# Recognizing a charged surface: a nanobody against DNA polymerase V

A surface crowded with charged and hydroxyl-bearing side chains is already well served by water, so a binder must replace the hydrogen bonds it displaces while accommodating charges of both signs. This site on DNA polymerase V from *Enterobacter ludwigii* posed that problem across strands and loops, with a few nonpolar side chains among the polar ones. Every structure and binding outcome described here came from computational prediction, not measurement.

Target sequence: MPRQYEIEGAFHAAVRIEQTGRRTVTTEDFVKRLQVANWNWSLKQANNWIESYVTTFKDISSDEGEARTFMLFNPNGGR

Starting nanobody: QVQLVETGGGSVQAGDSLTLSCAASERIDNLRLIGWYRQVPGKEREPVAALIIYRGTTNYADSVEGRFTISRDNAKNTMYLRMSSLKPEDTAVYYCAADLRGSYSSDYAYWGQGTQVTVSS

The predicted pose of the binder on its target:
Amino acid sequence: MPRQYEIEGAFHAAVRIEQTGRRTVTTEDFVKRLQVANWNWSLKQANNWIESYVTTFKDISSDEGEARTFMLFNPNGGR
Amino acid sequence: QVQLVETGGGSVQAGDSLTLSCAASERIDNLRLIGWYRQVPGKEREPVAALIIYRGTTNYADSVEGRFTISRDNAKNTMYLRMSSLKPEDTAVYYCAADLRGSYSSDYAYWGQGTQVTVSS
């Protein structure tokens, strides 16, 4: 079971910064980063974690399914 | 190509309401994500509100939730941001945007020219 800081590290490593400043993360990339750290999470586990612990990232996915896309809504408020 | 034009910006007092409009040259129903963003000089442009067309769901920045409402009028090809209980911290240039979502690159997102909102205390 990963420690919270390991999960947060994988999440932040999966964040993509677009040229206009949008910050997005996909569930698939987050899972891949966790796998690099030897944690085998499902898409559902990853989505549940994001929705529970990183509430400034909100689901903007246009398609159905568990492969989600989240976008940061408070980039200037990060402490 | 989608052309977007914002209107409705202006100067108001804290506590006032203001509604921004964004007219689109394309049918709103043909877009996947529409939204409002804002930018204060020296800071990054930040999302304020988003409407996911396919799902009909909305998302708001925590700082505006409960005060701002994104909406659309498909007959007029126009989206709106109704802003209430305005605070000086809401002062920014507001942009509407449309994203065709099949591309992660913001280089393919369409943006309006921006409209200034100034909230005095």
């Amino acid at each position: 079971m990963p420690r919270q800081y390991e999960i947060e590290g994988a999440f932040h490593a999966a964040v993509r910064i677009e040229q206009t400043g949008r910050r997005t993360v996909t569930t698939e990339d987050f899972v891949k980063r966790l796998q690099v750290a030897n944690w085998n999470w499902s898409l559902k586990q990853a989505n549940n974690w994001i929705e529970s612990y990183v509430t400034t990232f909100k689901d903007i996915s246009s398609d159905e399914g568990e492969a989600r896309t989240f976008m940061l809504f408070n980039p200037n408020g990060g402490r | 190509q989608v052309q977007l034009v914002e209107t409705g910006g202006g100067s108001v007092q804290a506590g006032d309401s203001l509604t921004l409009s964004c007219a689109a040259s394309e049918r709103i129903d043909n877009l996947r994500l529409i939204g409002w963003y804002r930018q204060v000089p020296g800071k990054e442009r930040e999302p304020v509100a988003a409407l996911i067309i396919y799902r009909g769901t909305t998302n708001y920045a925590d700082s505006v939730e409960g005060r701002f409402t994104i909406s659309r009028d498909n007959a007029k090809n126009t989206m709106y941001l109704r802003m209430s209980s305005l605070k000086p911290e809401d002062t920014a240039v507001y942009y509407c945007a449309a994203d065709l979502r099949g591309s992660y690159s913001s280089d393919y997102a369409y943006w309006g020219q921006g409209t200034q909102v100034t909230v005095s205390s």

Residues are numbered sequentially along each chain, not by an antibody scheme. Each step made substitutions in the nanobody and was compared with the incumbent, the best design up to that point.

## Step 1: Tyr54Trp

Tyr54Trp ranked worse than the starting design. The CDR2 tyrosine had rested against target Glu64, whereas the tryptophan variant could not be placed confidently. The larger ring may have been hard to accommodate beside this acidic loop.

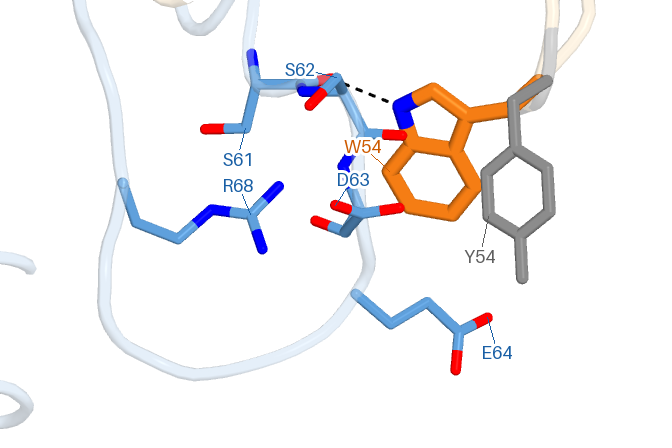
Tyr54Trp near target Ser62, Asp63 and Glu64, with the old side chain gray, the new one orange and target residues blue. Throughout, dashed lines are the polar contacts of just the one model drawn; the text follows the consensus of the predictions, so the two can differ.

## Step 2: Arg101Tyr

Computed binding went down with Arg101Tyr. This CDR3 arginine had only grazed target Ser62, and the variant had no reliable binding mode. So marginal a contact did not explain the loss.

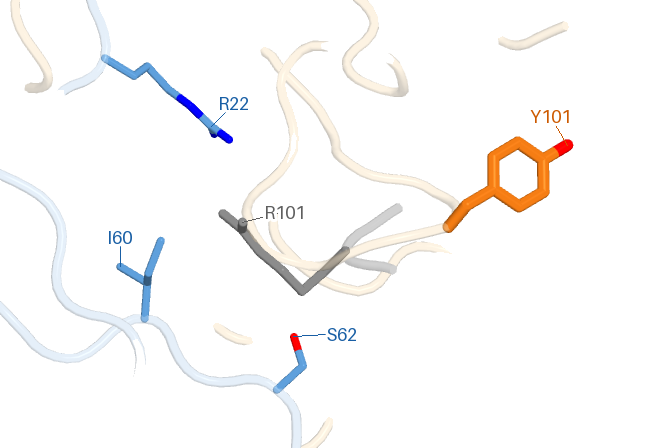
Arg101Tyr laid onto the earlier pose, near target Arg22, Ile60 and Ser62.

## Step 3: Tyr54Pro

Tyr54Pro was superior by the score and became the incumbent. Proline gave up the packing on target Glu64 and made no persistent contact. Binder Arg32 also lost its salt bridge to target Asp63 and approached the similarly charged target Arg22. These changes did not explain the gain, though shedding a bulky ring may have helped CDR2 settle.

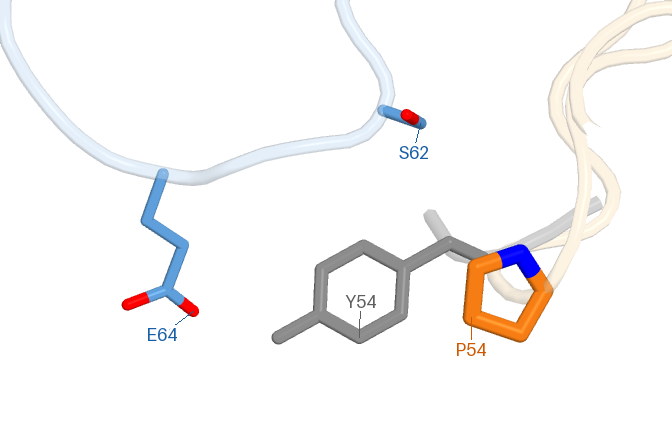
Tyr54Pro with target Ser62 and Glu64.

## Step 4: Ile53Asp

Ile53Asp ranked far worse. The CDR2 isoleucine had scarcely met target Ser62, yet with aspartate the complex became uncertain. A charge replacing a hydrophobic side chain may have disturbed the nanobody's own loop.

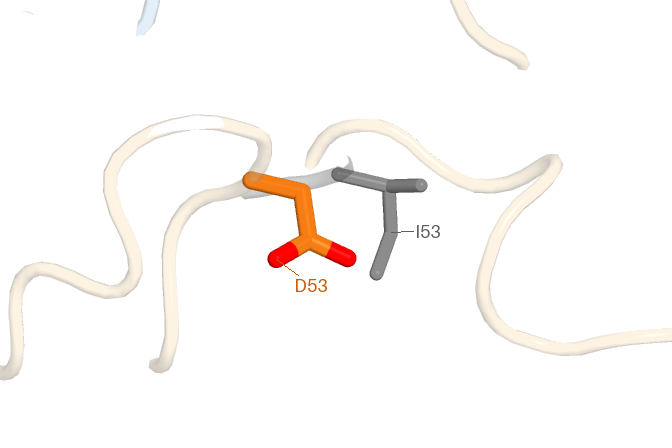
Ile53Asp, with no target residue close enough to be drawn.

## Step 5: Ile52Arg and Asn59Gln

Together, Ile52Arg and Asn59Gln gave a poorer predicted binder. In CDR2, Ile52 had packed against target Ile60 and Ser62, and Asn59 against target Lys58 and Phe73. No dependable pose remained. Both replacements were longer and one brought charge to a nonpolar contact, but their effects could not be separated.

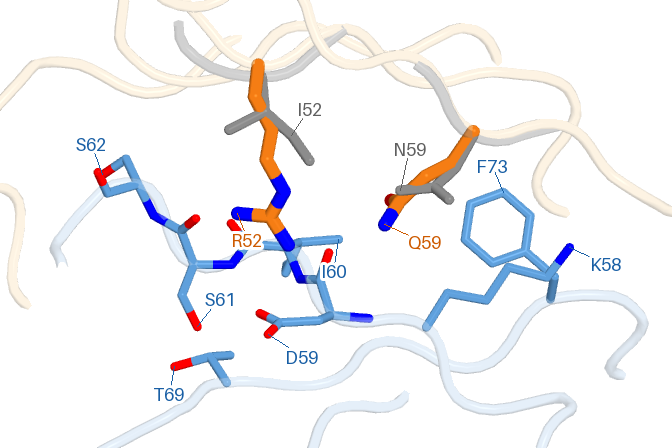
Ile52Arg and Asn59Gln laid onto the earlier pose, near target Lys58, Ile60, Ser62 and Phe73.

## Step 6: Asp99Tyr

Asp99Tyr was computed to be strongly unfavorable. The CDR3 aspartate had formed a salt bridge with target Arg22, which neutral tyrosine could not reproduce, and the variant's placement was uncertain. That charge pair was probably an anchor.

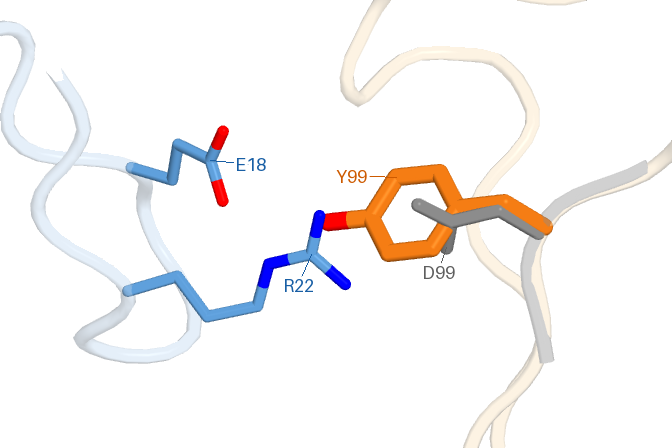
Asp99Tyr laid onto the earlier pose, near target Glu18 and Arg22.

## Step 7: Leu33Val and Asn59Ser

With Leu33Val and Asn59Ser, computed binding went down sharply. Leu33 in CDR1 had lain against target Ile60, and binder Asn59 against target Lys58 and Phe73. The variant lacked a credible pose. Shorter side chains may have left gaps, although neither substitution was tested alone.

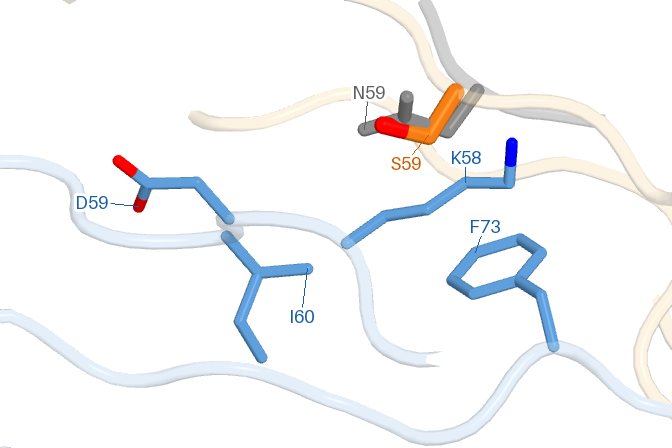
Asn59Ser with target Lys58, Asp59, Ile60 and Phe73.

## Step 8: Arg32Tyr and Asn59Phe

The pair Arg32Tyr and Asn59Phe was inferior by the score. Arg32 in CDR1 had touched target Ser62 while lying near target Arg22. Removing that possible repulsion, while exchanging the binder's Asn59 amide for a ring beside target Phe73, left the binding mode unresolved. Either substitution could have been responsible.

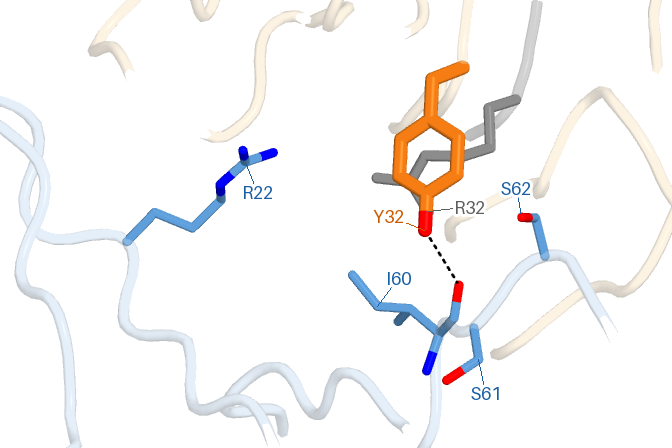
Arg32Tyr with target Arg22, Ile60, Ser61 and Ser62.

## Step 9: Arg55Asp

Arg55Asp made a much poorer predicted binder. The CDR2 arginine had stood near target Arg68, so charge reversal might have seemed helpful, but no trustworthy pose emerged. Target Asp63 and Glu64 also lay nearby and may have repelled the new carboxylate.

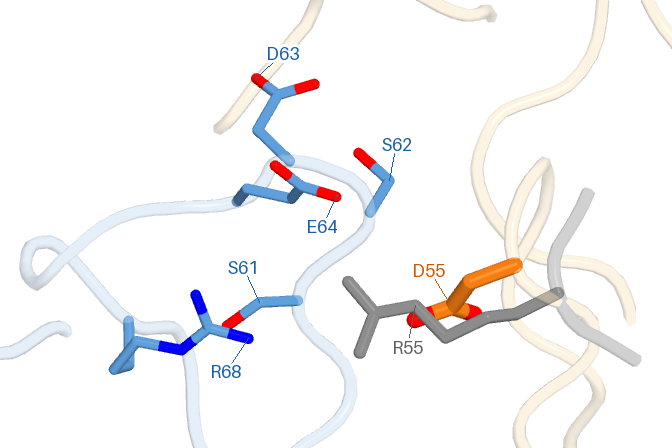
Arg55Asp with target Asp63, Glu64 and Arg68.

## Step 10: Asp99Glu

Computed binding went up with Asp99Glu, which joined Pro54 in the new incumbent. Glutamate preserved the salt bridge to target Arg22. Binder Arg32 and Ile53 gained hydrogen bonds to target Ser62, the latter involving backbone, and framework Ala61 packed against target Phe73. The extra methylene plausibly maintained the charge pair while letting the rest of the nanobody seat better.

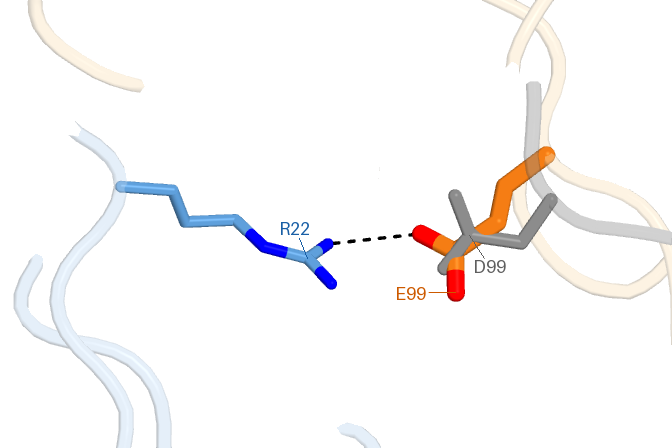
Asp99Glu with target Arg22.

## Step 11: Ser106Lys

Ser106Lys ranked worse than this incumbent. The CDR3 serine had hydrogen-bonded to target Glu18, through both backbone and side chain, and to Thr20, while packing on Thr20 and Arg22. Lysine merely brushed target Arg16, apparently too long for the niche. The binder's Ile53 and Ala61 contacts also disappeared, as did a hydrogen bond from its Asp107 to the target Gln19 backbone.

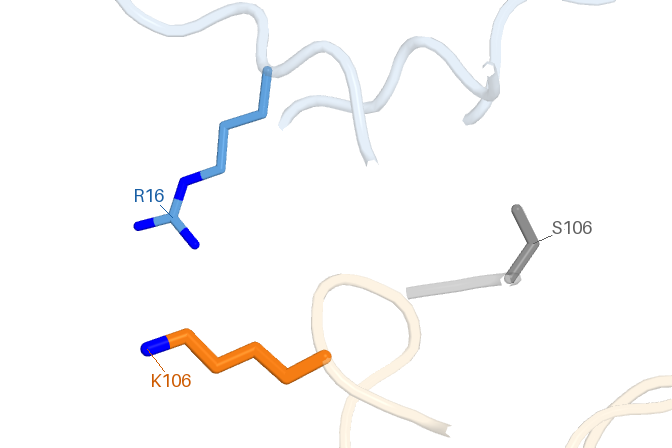
Ser106Lys near target Arg16, with the old binder laid onto the new pose.

## Step 12: Ser106Tyr

Ser106Tyr was also computed to be unfavorable. Tyrosine only skimmed target Glu18 and Arg22, and binder Ile53 lost its bond to target Ser62. A hydroxyl at the end of a ring presumably reached too far to replace serine's.

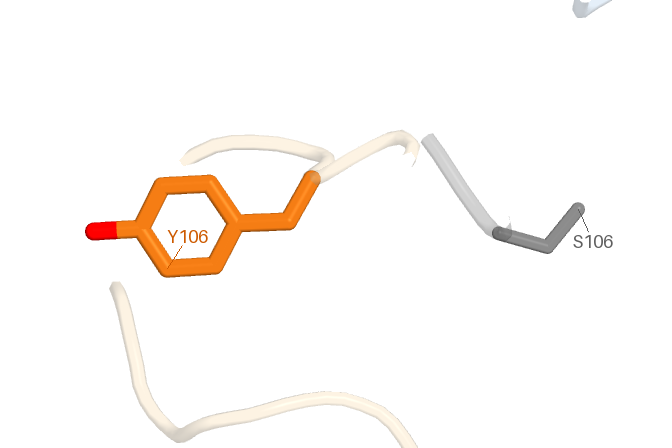
Ser106Tyr, with the old binder laid onto the new pose and no target residue close enough to be drawn.

## Step 13: Tyr104Trp

Tyr104Trp gave a poorer predicted binder. The CDR3 tyrosine had lightly touched target Glu18 and Arg22, while tryptophan held no lasting contact. Binder Ser106 lost its backbone bond to target Glu18 and its bond to Thr20, and binder Ile53 released target Ser62. The larger ring may have displaced the loop.

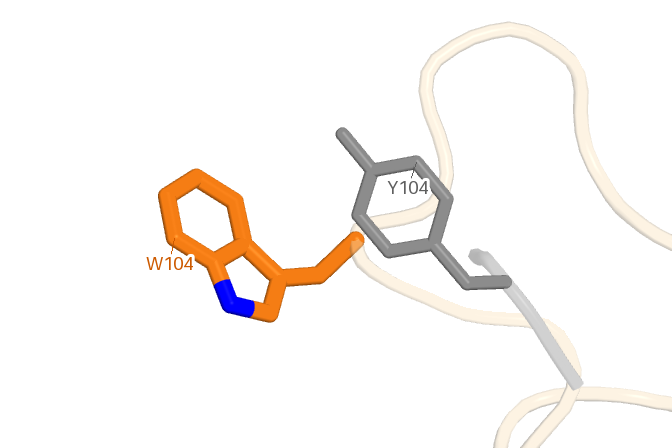
Tyr104Trp, with the old binder laid onto the new pose and no target residue close enough to be drawn.

## Step 14: Ser106Thr

Ser106Thr was far inferior by the score. Although threonine retained a hydroxyl, serine's network with target Glu18 and Thr20 gave way to an uncertain pose. Even an added methyl group seemed too much here.

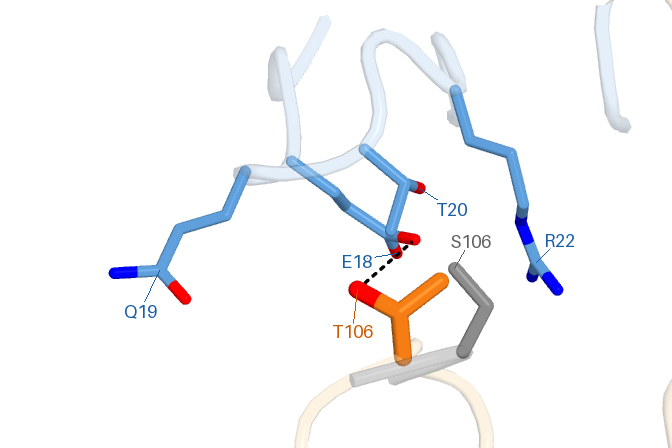
Ser106Thr with target Glu18, Gln19, Thr20 and Arg22.

## Step 15: Ser105Gly

Ser105Gly sent computed binding down. This CDR3 serine had made glancing contact with target Glu18 and Arg22, and glycine kept none consistently. Binder Ser106 lost its backbone bond to target Glu18, and binder Arg32 and Ile53 lost their bonds to target Ser62. Added flexibility may have loosened the loop.

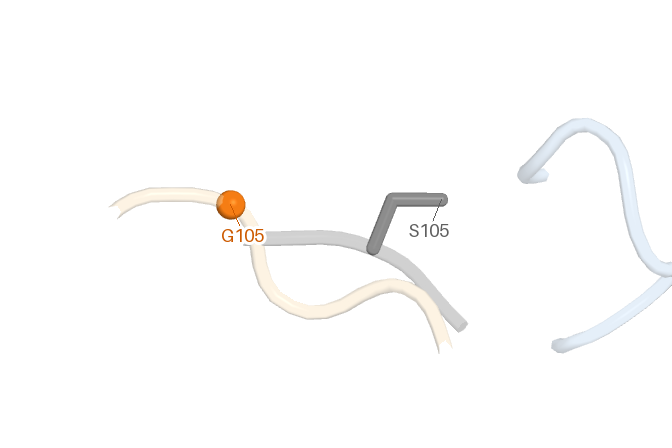
Ser105Gly, with the old binder laid onto the new pose and no target residue close enough to be drawn.

## Step 16: Ser106Glu

Ser106Glu ranked worse. Glutamate formed no stable contact in place of serine's hydrogen bonds, and the bond between binder Ile53 and target Ser62 vanished. Since lysine had also lowered the ranking, size probably mattered more than the sign of the charge.

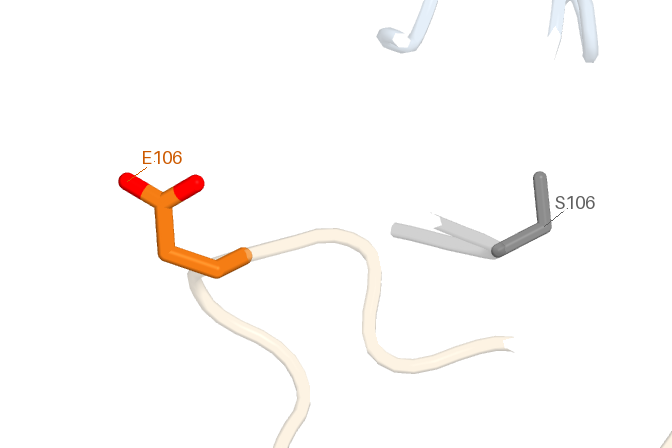
Ser106Glu, with the old binder laid onto the new pose and no target residue close enough to be drawn.

## Step 17: Ser106Ile

Computed binding went down steeply with Ser106Ile. Isoleucine offered no hydroxyl to target Glu18 or Thr20, and the complex could not be modelled with confidence. The largest losses at this position came from threonine and isoleucine, suggesting that branching next to the backbone was especially costly.

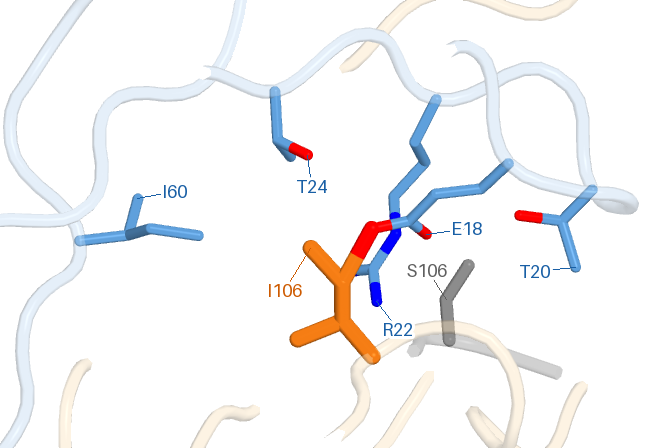
Ser106Ile with target Glu18, Thr20 and Arg22.

## Step 18: Ile52Val and Pro54Lys

Ile52Val with Pro54Lys gave a better predicted binder, and both were retained. Valine preserved isoleucine's packing on target Ile60 and Ser62. Where proline had no regular partner, lysine lay against target Ser62 and formed a salt bridge with Asp63. Binder Arg55 gained packing on target Ser62, while binder Ile53 lost its bond there. A flexible cation plausibly suited the acidic loop, but neither substitution could be credited alone.

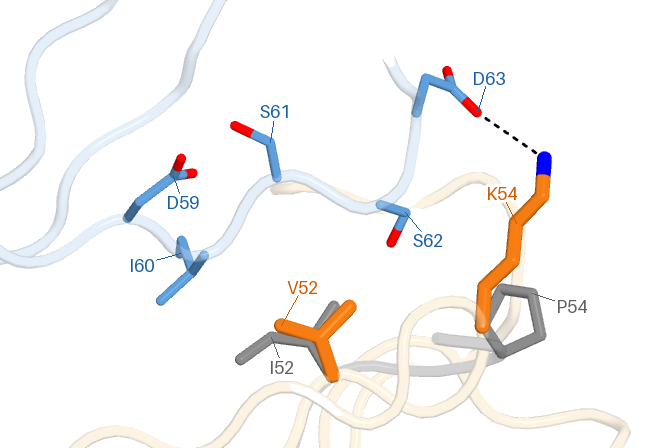
Ile52Val and Pro54Lys with target Ile60, Ser62 and Asp63.

## The resulting design

The best design carried Ile52Val, Tyr54Lys and Asp99Glu relative to the start. It ranked far better than the starting nanobody, although its predicted interface was only moderately confident.

Final sequence: QVQLVETGGGSVQAGDSLTLSCAASERIDNLRLIGWYRQVPGKEREPVAALVIKRGTTNYADSVEGRFTISRDNAKNTMYLRMSSLKPEDTAVYYCAAELRGSYSSDYAYWGQGTQVTVSS

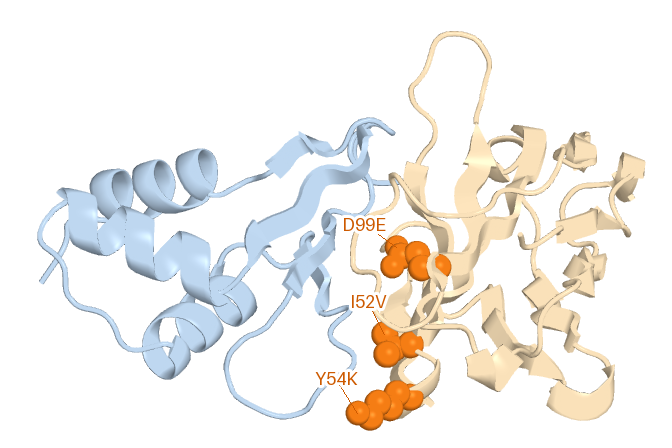
The final complex, with the target pale blue, the binder pale orange and side chains differing from the start as orange spheres.

## What the target asked of a binder

In CDR3, the predictions favored an acid at position 99 facing target Arg22, with glutamate preferred to aspartate. At 106 they favored serine, small enough to bond closely with target Glu18 and Thr20. Its neighbors Ser105 and Tyr104 were best retained, the tyrosine finally packing on target Ser61 and Thr69.

In CDR1 and CDR2, the favored design set aliphatic Leu33 and Val52 against target Ile60, and Arg32, Lys54 and Arg55 around target Ser62, with the lysine reaching Asp63. Binder Asn59 lay against target Lys58 and Phe73, though it was only ever replaced alongside another residue. The framework contributed untested contacts: Glu44 and Asp62 paired with target Arg23 and Lys58, respectively, and Pro47 packed on target Met71 and Phe73.

The predictions disfavored larger or branched side chains at binder position 106, glycine at 105, tryptophan at 54 or 104, tyrosine at 99 or 101, and aspartate at 53 or 55. Overall, they favored compact side chains at close contacts and charges matched to the whole neighborhood.